This site on a DUF2442 domain-containing protein poses a problem of mixed chemistry. Acidic side chains (D2, E64, D65, D69, D77) lie among hydrophobic ones (L4, I33, L66, L71), a tyrosine (Y55) and a pair of histidines (H75, H76). A binder has to cover the greasy parts without stranding the polar groups beside them. Here the binder is a nanobody, and both chains are numbered sequentially, without an antibody numbering scheme.

Target sequence: MDKLHDIEAVSFEGDCMRLVVDGTEHVFALQGISIRLLHASPEQRTNYEVSPSGYGIHWPAIDEDLSIDALLGVHHDLPRRASRATDPAR

Starting nanobody: EVQLVESGGGLVQAGESLRLSCAASGSTSDMYFVGWYRQPPGKQREGVAAIVNGEKEIYAESVKGRFAISKANAKNTVYLQMNSLRPEDTAVYYCKVYVGIHAYWGQGTQVTVSS

This is the structural model for those sequences.
Amino acid sequence: MDKLHDIEAVSFEGDCMRLVVDGTEHVFALQGISIRLLHASPEQRTNYEVSPSGYGIHWPAIDEDLSIDALLGVHHDLPRRASRATDPAR
Amino acid sequence: EVQLVESGGGLVQAGESLRLSCAASGSTSDMYFVGWYRQPPGKQREGVAAIVNGEKEIYAESVKGRFAISKANAKNTVYLQMNSLRPEDTAVYYCKVYVGIHAYWGQGTQVTVSS
């Protein structure tokens, strides 16, 4: 499967999810992202599958599936991301 | 909410072709990923092909050169052309989309390839 992202780490602390995507760390509050992950047990949270392309992460035990591009606010047709801001740069 | 309806499955002989369709309706803006998955008998669901951002096509190695994914303009319909079918392609085929962060699945369509 052709590669879109390299997912290097997935971890949880409290009500936050930490991802390392393409060498960059991101932290997300679960309340705004996934109620299923927010209420999941530690065992359910660690039972995940990263898609071969890296487009999504699937948690089979809680039937949750999240898009990496949507979490990061990135579109693959964008040539660059020069700086982090409220408005995406193209 | 998005609704997905697959069609085009059936029983065919090895070497034949089928074309699957997936029609999406509802809140279909921001469909950044549209793809096909399959679940062979007694196995886990696996990825087959996808279009990312309406432009980049990705394929599983086992189907490259035999299957082709396409999308009809802004009709919210995605197709999977399956050529040179093999018995190991026998599976329930599912359409999957991401609208924003969340994924939606169709009900599945059965493809059976006899030798």

All the structures and outcomes below are computed predictions about the interface, and none is measured. Each variant is built from the best design so far, called the current lead, and compared with it.

## Positions 33 and 101

How does the variant with F33Y and I101L fare against the target, compared with the starting nanobody? It is predicted to fare far better, and it becomes the current lead.

In CDR1, Y33 lies against target Y55 as the phenylalanine did. In CDR3, L101 keeps the isoleucine's contacts with target I33, L66, A70 and L71, along with the backbone hydrogen bond to S67. Binder V52 loses touch with target Y55. The contacts do not explain the gain, and neither change can be credited alone.

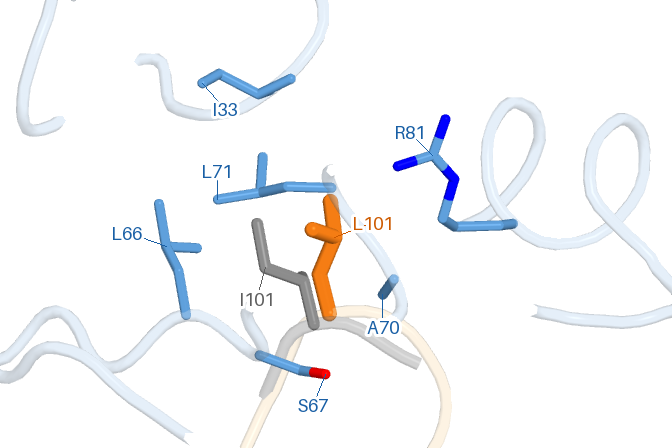
I101L near target I33, L66, S67, A70 and L71, with the old binder laid onto the new pose; in the close-ups the old side chain is gray, the new one orange and the target's residues blue. In every panel, a dashed line is a polar contact in that particular model; a bond that most other predictions lack is treated as absent in the text.

## Positions 32, 55 and 58

Is the variant with Y32W, E55G and I58L a weaker or stronger partner? Stronger, the prediction suggests, and all three changes carry forward.

In CDR1, Y32 rested on target H75. The larger W32 spreads across target D69, A70 and G73, and its backbone hydrogen-bonds to Y55. In CDR2, E55 had no steady contact, while G55 grazes target H76 and L78. L58 keeps target D2 and L4 but lets go of M1.

Elsewhere, binder N53 gains hydrogen bonds to target H75 and H76, V52 regains target Y55, and L101 loses target L66. The broader ring and a more flexible, less acidic CDR2 may both help, but their shares are not separated.

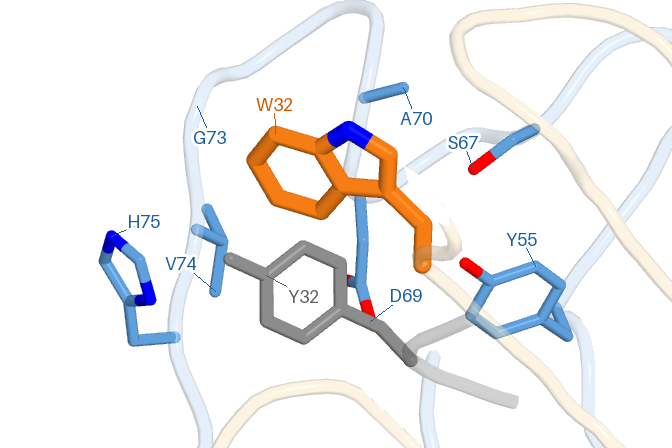
Y32W with target Y55, D69, A70, G73 and H75.

## Positions 32 and 56

Is predicted binding preserved, improved or reduced following W32Y and K56V? Greatly reduced, so the lead stands.

No reliable pose emerges. In the lead, W32 covers target D69, A70 and G73, and K56 in CDR2 lies along target L4 and H76. Both replacements are smaller and may not reach as far, though either could be responsible.

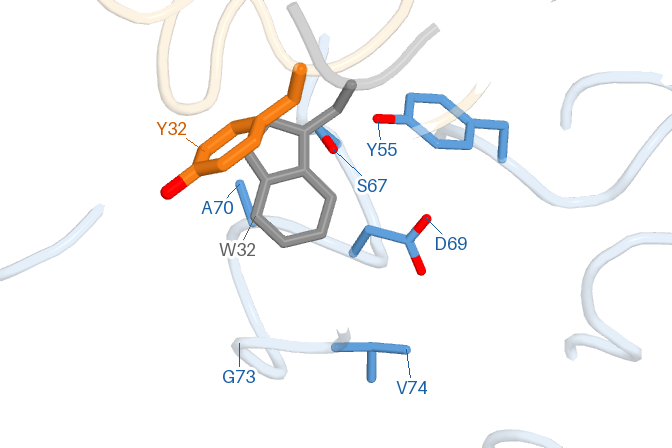
W32Y with target Y55, D69, A70 and G73.

## An amide at position 32

Is the W32N variant predicted to bind worse than the current lead? Yes, far worse.

N32 keeps the backbone bond to target Y55 and adds hydrogen bonds to Y55 and S67. However, the packing on D69, A70 and G73 disappears, and binder K56 leaves target L4. New polar contacts seem a poor substitute for the surface that tryptophan covers.

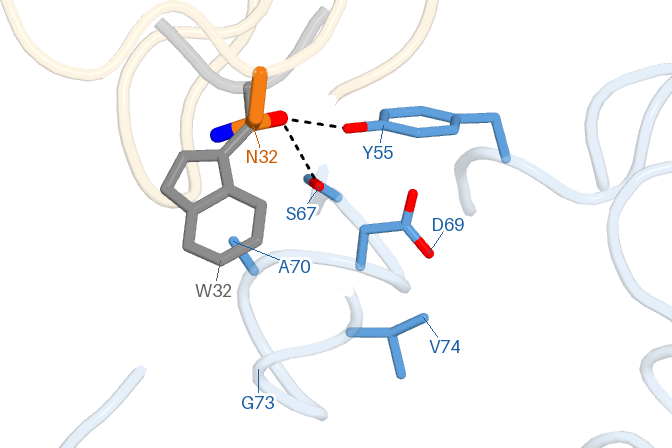
W32N with target Y55, S67, D69, A70 and G73.

## Position 96

How does K96A compare with the current lead? It fares far worse in the prediction.

K96, in CDR3, forms a salt bridge with target D65. Alanine has neither the charge nor the reach for this, and the variant has no dependable pose. The ion pair probably helps anchor the loop.

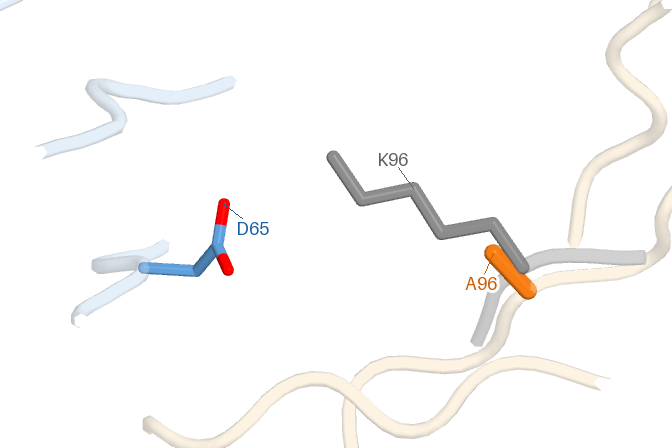
K96A with target D65.

## Leucine at position 53

Does N53L make a weaker or stronger partner? Much weaker, according to the model.

N53 hydrogen-bonds to target H75 and pairs its backbone with that of H76. With leucine, the complex cannot be placed with confidence. A hydrophobic side chain offers no hydrogen bond to the histidine, and its bulk may also disturb the backbone pairing.

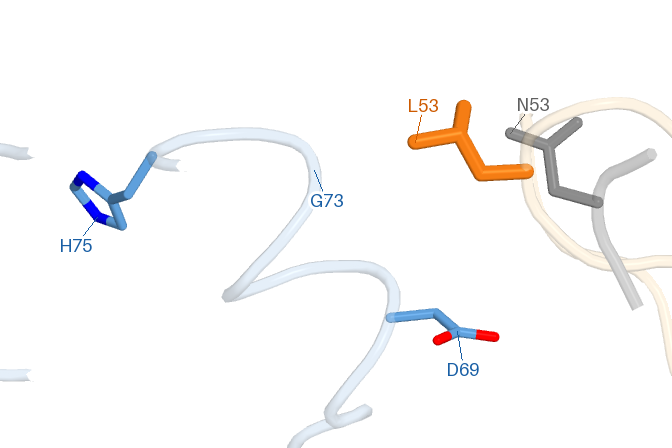
N53L with target D69, G73 and H75.

## Methionine at position 98

Does Y98M preserve, improve or reduce predicted binding? It reduces it sharply.

Y98, in CDR3, lies against target Y55, D65, L66 and S67 and hydrogen-bonds to D65. The methionine variant yields no trustworthy pose. A flexible chain presumably cannot replace a flat ring with a polar tip.

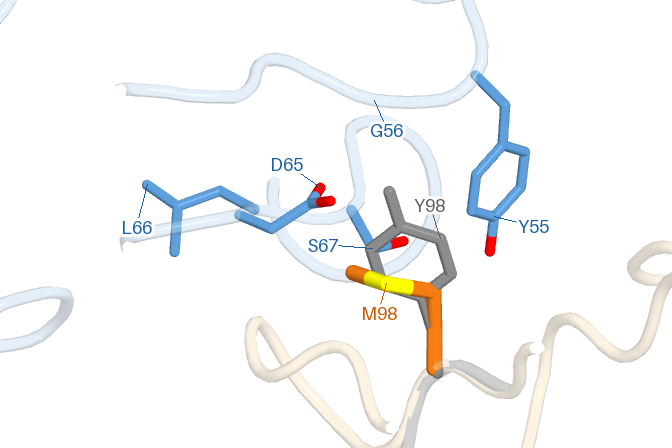
Y98M, laid onto the earlier design's pose, with target Y55, D65, L66 and S67.

## Glutamine at position 33

Is Y33Q expected to bind worse than the current lead? Yes, by a wide margin.

Q33 trades the ring's contact with target Y55 for hydrogen bonds to target S67 and D69. Binder W32 and V52 also lose their contacts with Y55, and K56 loses target L4. The aromatic ring appears to support a whole cluster around the target's tyrosine.

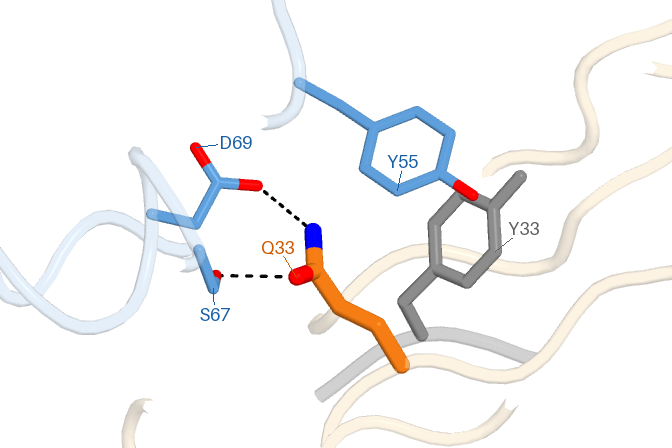
Y33Q with target Y55, S67 and D69.

## Positions 55, 59 and 101

How does the variant with G55L, Y59I and L101I fare? Far worse than the current lead, by prediction.

No convincing pose is found. In the lead, G55 skims target H76 and L78, the backbone of Y59 in CDR2 bonds to target D2, and L101 sits on target I33, A70 and L71. Leucine might crowd position 55, but the three changes cannot be untangled.

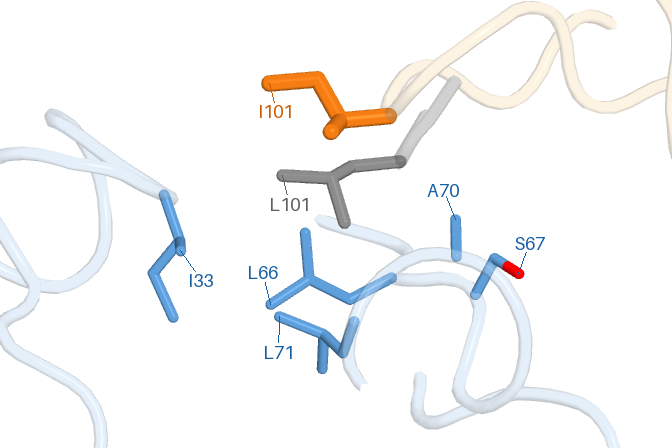
L101I, laid onto the earlier design's pose, with target I33, L66, S67, A70 and L71.

## Positions 32, 98 and 103

Do W32M, Y98L and A103H together give a weaker or stronger partner? A much weaker one is predicted.

The pose is too uncertain to read. The variant removes the rings that cover target D69 and A70 (W32) and target Y55 and D65 (Y98). It also puts a bulkier residue where A103, in CDR3, touches target D65. Any of these could contribute.

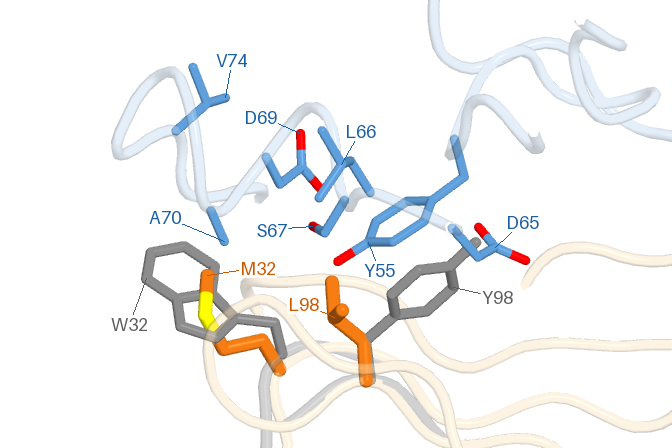
W32M and Y98L, laid onto the earlier design's pose, with target Y55, D65, L66, S67, D69 and A70.

## Tryptophan at position 98

Is modelled binding preserved, improved or reduced after Y98W? Heavily reduced.

W98 retains the tyrosine's packing and also reaches target G56, but the hydrogen bond to D65 is gone. Binder W32 loses its backbone bond to target Y55 and its contact with G73. The larger ring seems to unsettle the fit while sacrificing a useful hydroxyl.

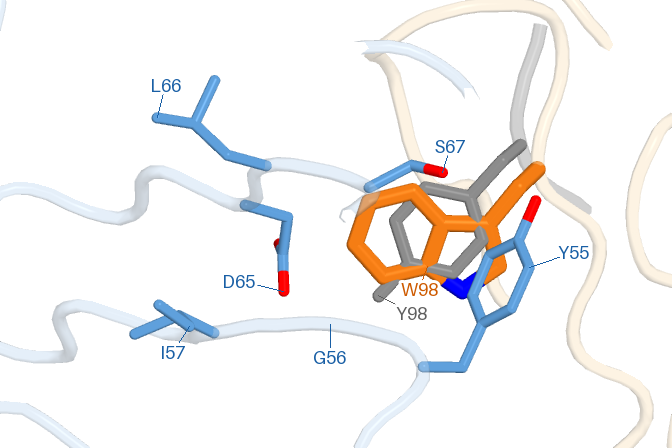
Y98W with target Y55, G56, D65, L66 and S67.

## Tyrosine at position 32

Is W32Y on its own predicted to bind worse than the current lead? Yes, worse.

Y32 only brushes target Y55, losing the backbone bond and the packing on D69, A70 and G73. Binder K56 also slips off target L4. This isolates the value of tryptophan in the lead, and it suggests that K56V added to the larger drop seen earlier.

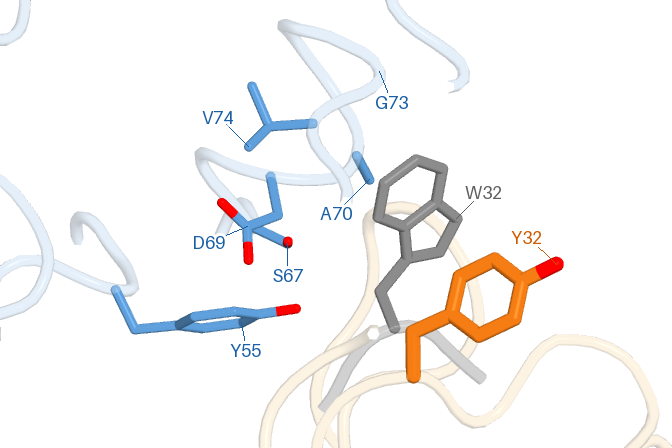
W32Y with target Y55, D69, A70 and G73.

## Positions 32, 53 and 98

How does the combination of W32E, N53T and Y98F compare with the current lead? Its predicted binding is far poorer.

E32 barely reaches target Y55 and puts a negative charge where tryptophan lay against acidic D69. T53 loses the bonds to target H75 and H76 and merely grazes D77. F98 keeps the ring's packing but has no hydroxyl for target D65. Binder V52 and K56 also leave target H76. With so much lost at once, no single change can be blamed.

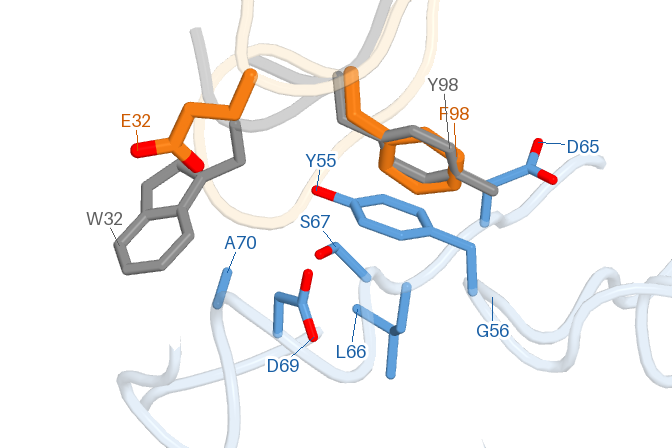
Y98F and W32E with target Y55, D65, L66, S67, D69 and A70.

## Lysine at position 98

Is the Y98K variant a weaker or stronger partner? Far weaker, the computation indicates.

Lysine could in principle pair with target D65, yet no credible pose results. Binder K96 already serves that carboxylate, and lysine lacks the flat face that tyrosine presents to target Y55, L66 and S67. Charge alone appears insufficient here.

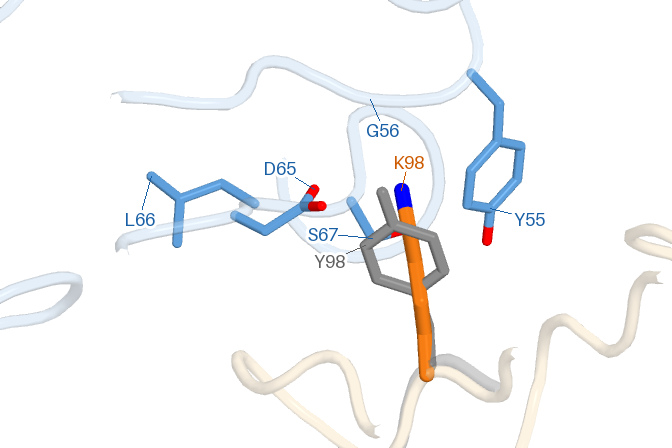
Y98K, laid onto the earlier design's pose, with target Y55, D65, L66 and S67.

## Serine at position 53

Is predicted binding preserved, improved or reduced following N53S? Improved, and this variant becomes the current lead.

S53 keeps both the hydrogen bond to target H75 and the backbone pairing with H76, and it now packs against H75 as well. A short polar side chain may let the loop settle closer. Leucine, and threonine among other changes, did not match this, which suggests that compactness matters along with polarity.

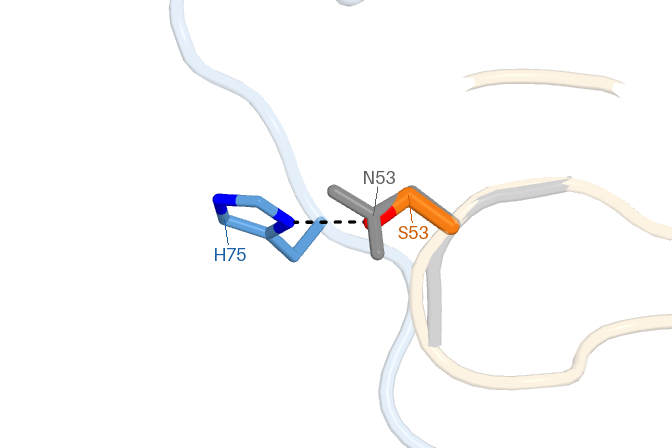
N53S with target H75.

## Alanine at position 55

Is G55A expected to bind worse than the current lead? Yes, much worse.

The glycine lightly touches target H76 and L78, whereas alanine grazes D77 and L78. The larger differences lie elsewhere: binder S53 loses its hydrogen bond to target H75, and W32 loses its bond to target Y55 and its contact with G73. Even a methyl group may shift the loop, or the turn may need backbone angles that suit only glycine.

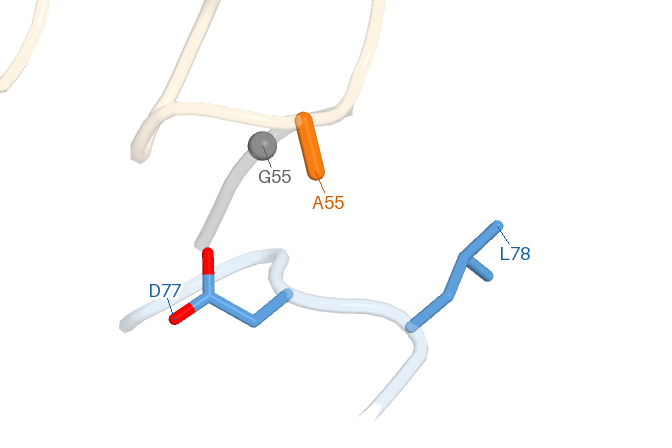
G55A with target D77 and L78.

## Positions 32, 101 and 103

How does the variant with W32H, L101M and A103Q fare against the current lead? It is predicted to do far worse.

The model settles on no reliable pose. Histidine offers less surface than W32, which now covers target H75 as well as D69, A70 and G73. Methionine is more flexible than the leucine on target I33, A70 and L71, and glutamine needs more room than alanine beside target D65. Their separate effects are unknown.

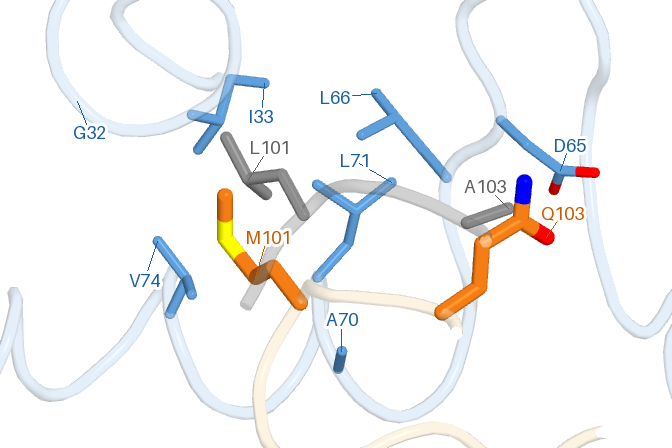
L101M and A103Q with target I33, D65, L66, A70 and L71.

## Positions 57 and 101

Do E57S and L101T make a weaker or stronger partner? Much weaker, the prediction says.

Again the pose is uncertain. E57, in CDR2, has only a glancing contact with target D2, whereas L101 covers the hydrophobic patch of target I33, A70 and L71. The smaller, polar threonine is the likelier cause, though it is not tested alone.

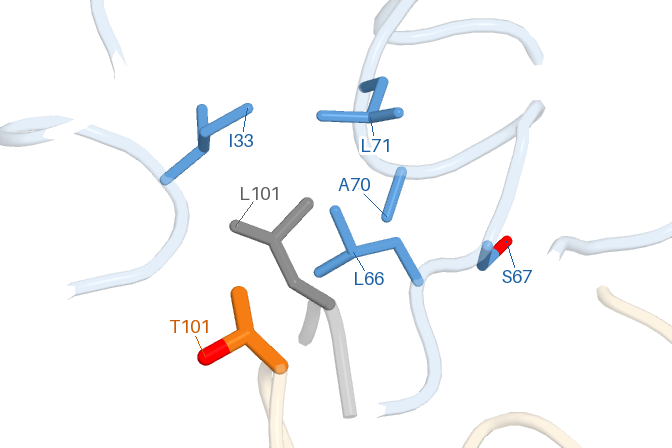
L101T with target I33, L66, S67, A70 and L71.

## The resulting design

The best design overall is the N53S variant, which carries Y32W, F33Y, N53S, E55G, I58L and I101L. It is predicted to bind far better than the starting nanobody, and its interface is modelled with confidence.

Final nanobody: EVQLVESGGGLVQAGESLRLSCAASGSTSDMWYVGWYRQPPGKQREGVAAIVSGGKELYAESVKGRFAISKANAKNTVYLQMNSLRPEDTAVYYCKVYVGLHAYWGQGTQVTVSS

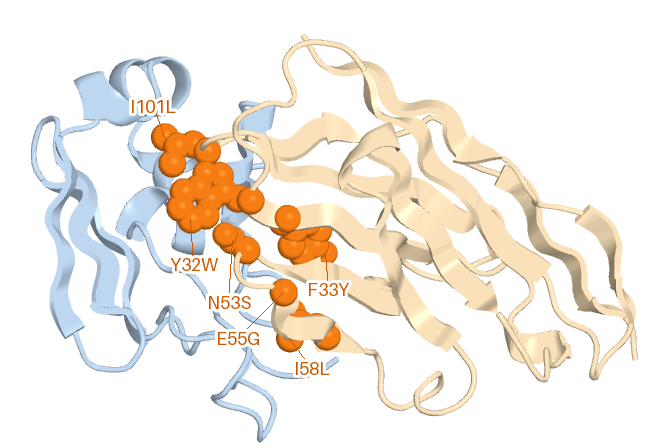
The whole final complex, with the target in pale blue, the binder in pale orange and the side chains that differ from the start as orange spheres.

## What this target wants

The predictions favor aromatic rings around target Y55. That means tryptophan at binder position 32 to cover target D69, A70, G73 and H75, tyrosine at 33 against Y55 itself, and tyrosine at 98 to combine packing with a hydrogen bond to target D65. They also favor lysine at 96 for the salt bridge to D65. Leucine at 101 suits the patch of target I33, A70 and L71, although it is never tested in isolation.

In CDR2, the predictions favor a small polar serine at 53 and glycine at 55, alongside the target's H75 to L78 stretch. Binder V52, K56 and L58 gather around target L4, while the backbone of Y59 and framework K64 hold target D2.

The changes to avoid, by these predictions, are trading the rings at 32 or 33 for polar side chains, replacing the tyrosine at 98, removing the charge at 96, and adding hydrophobic bulk at 53 or even a methyl group at 55.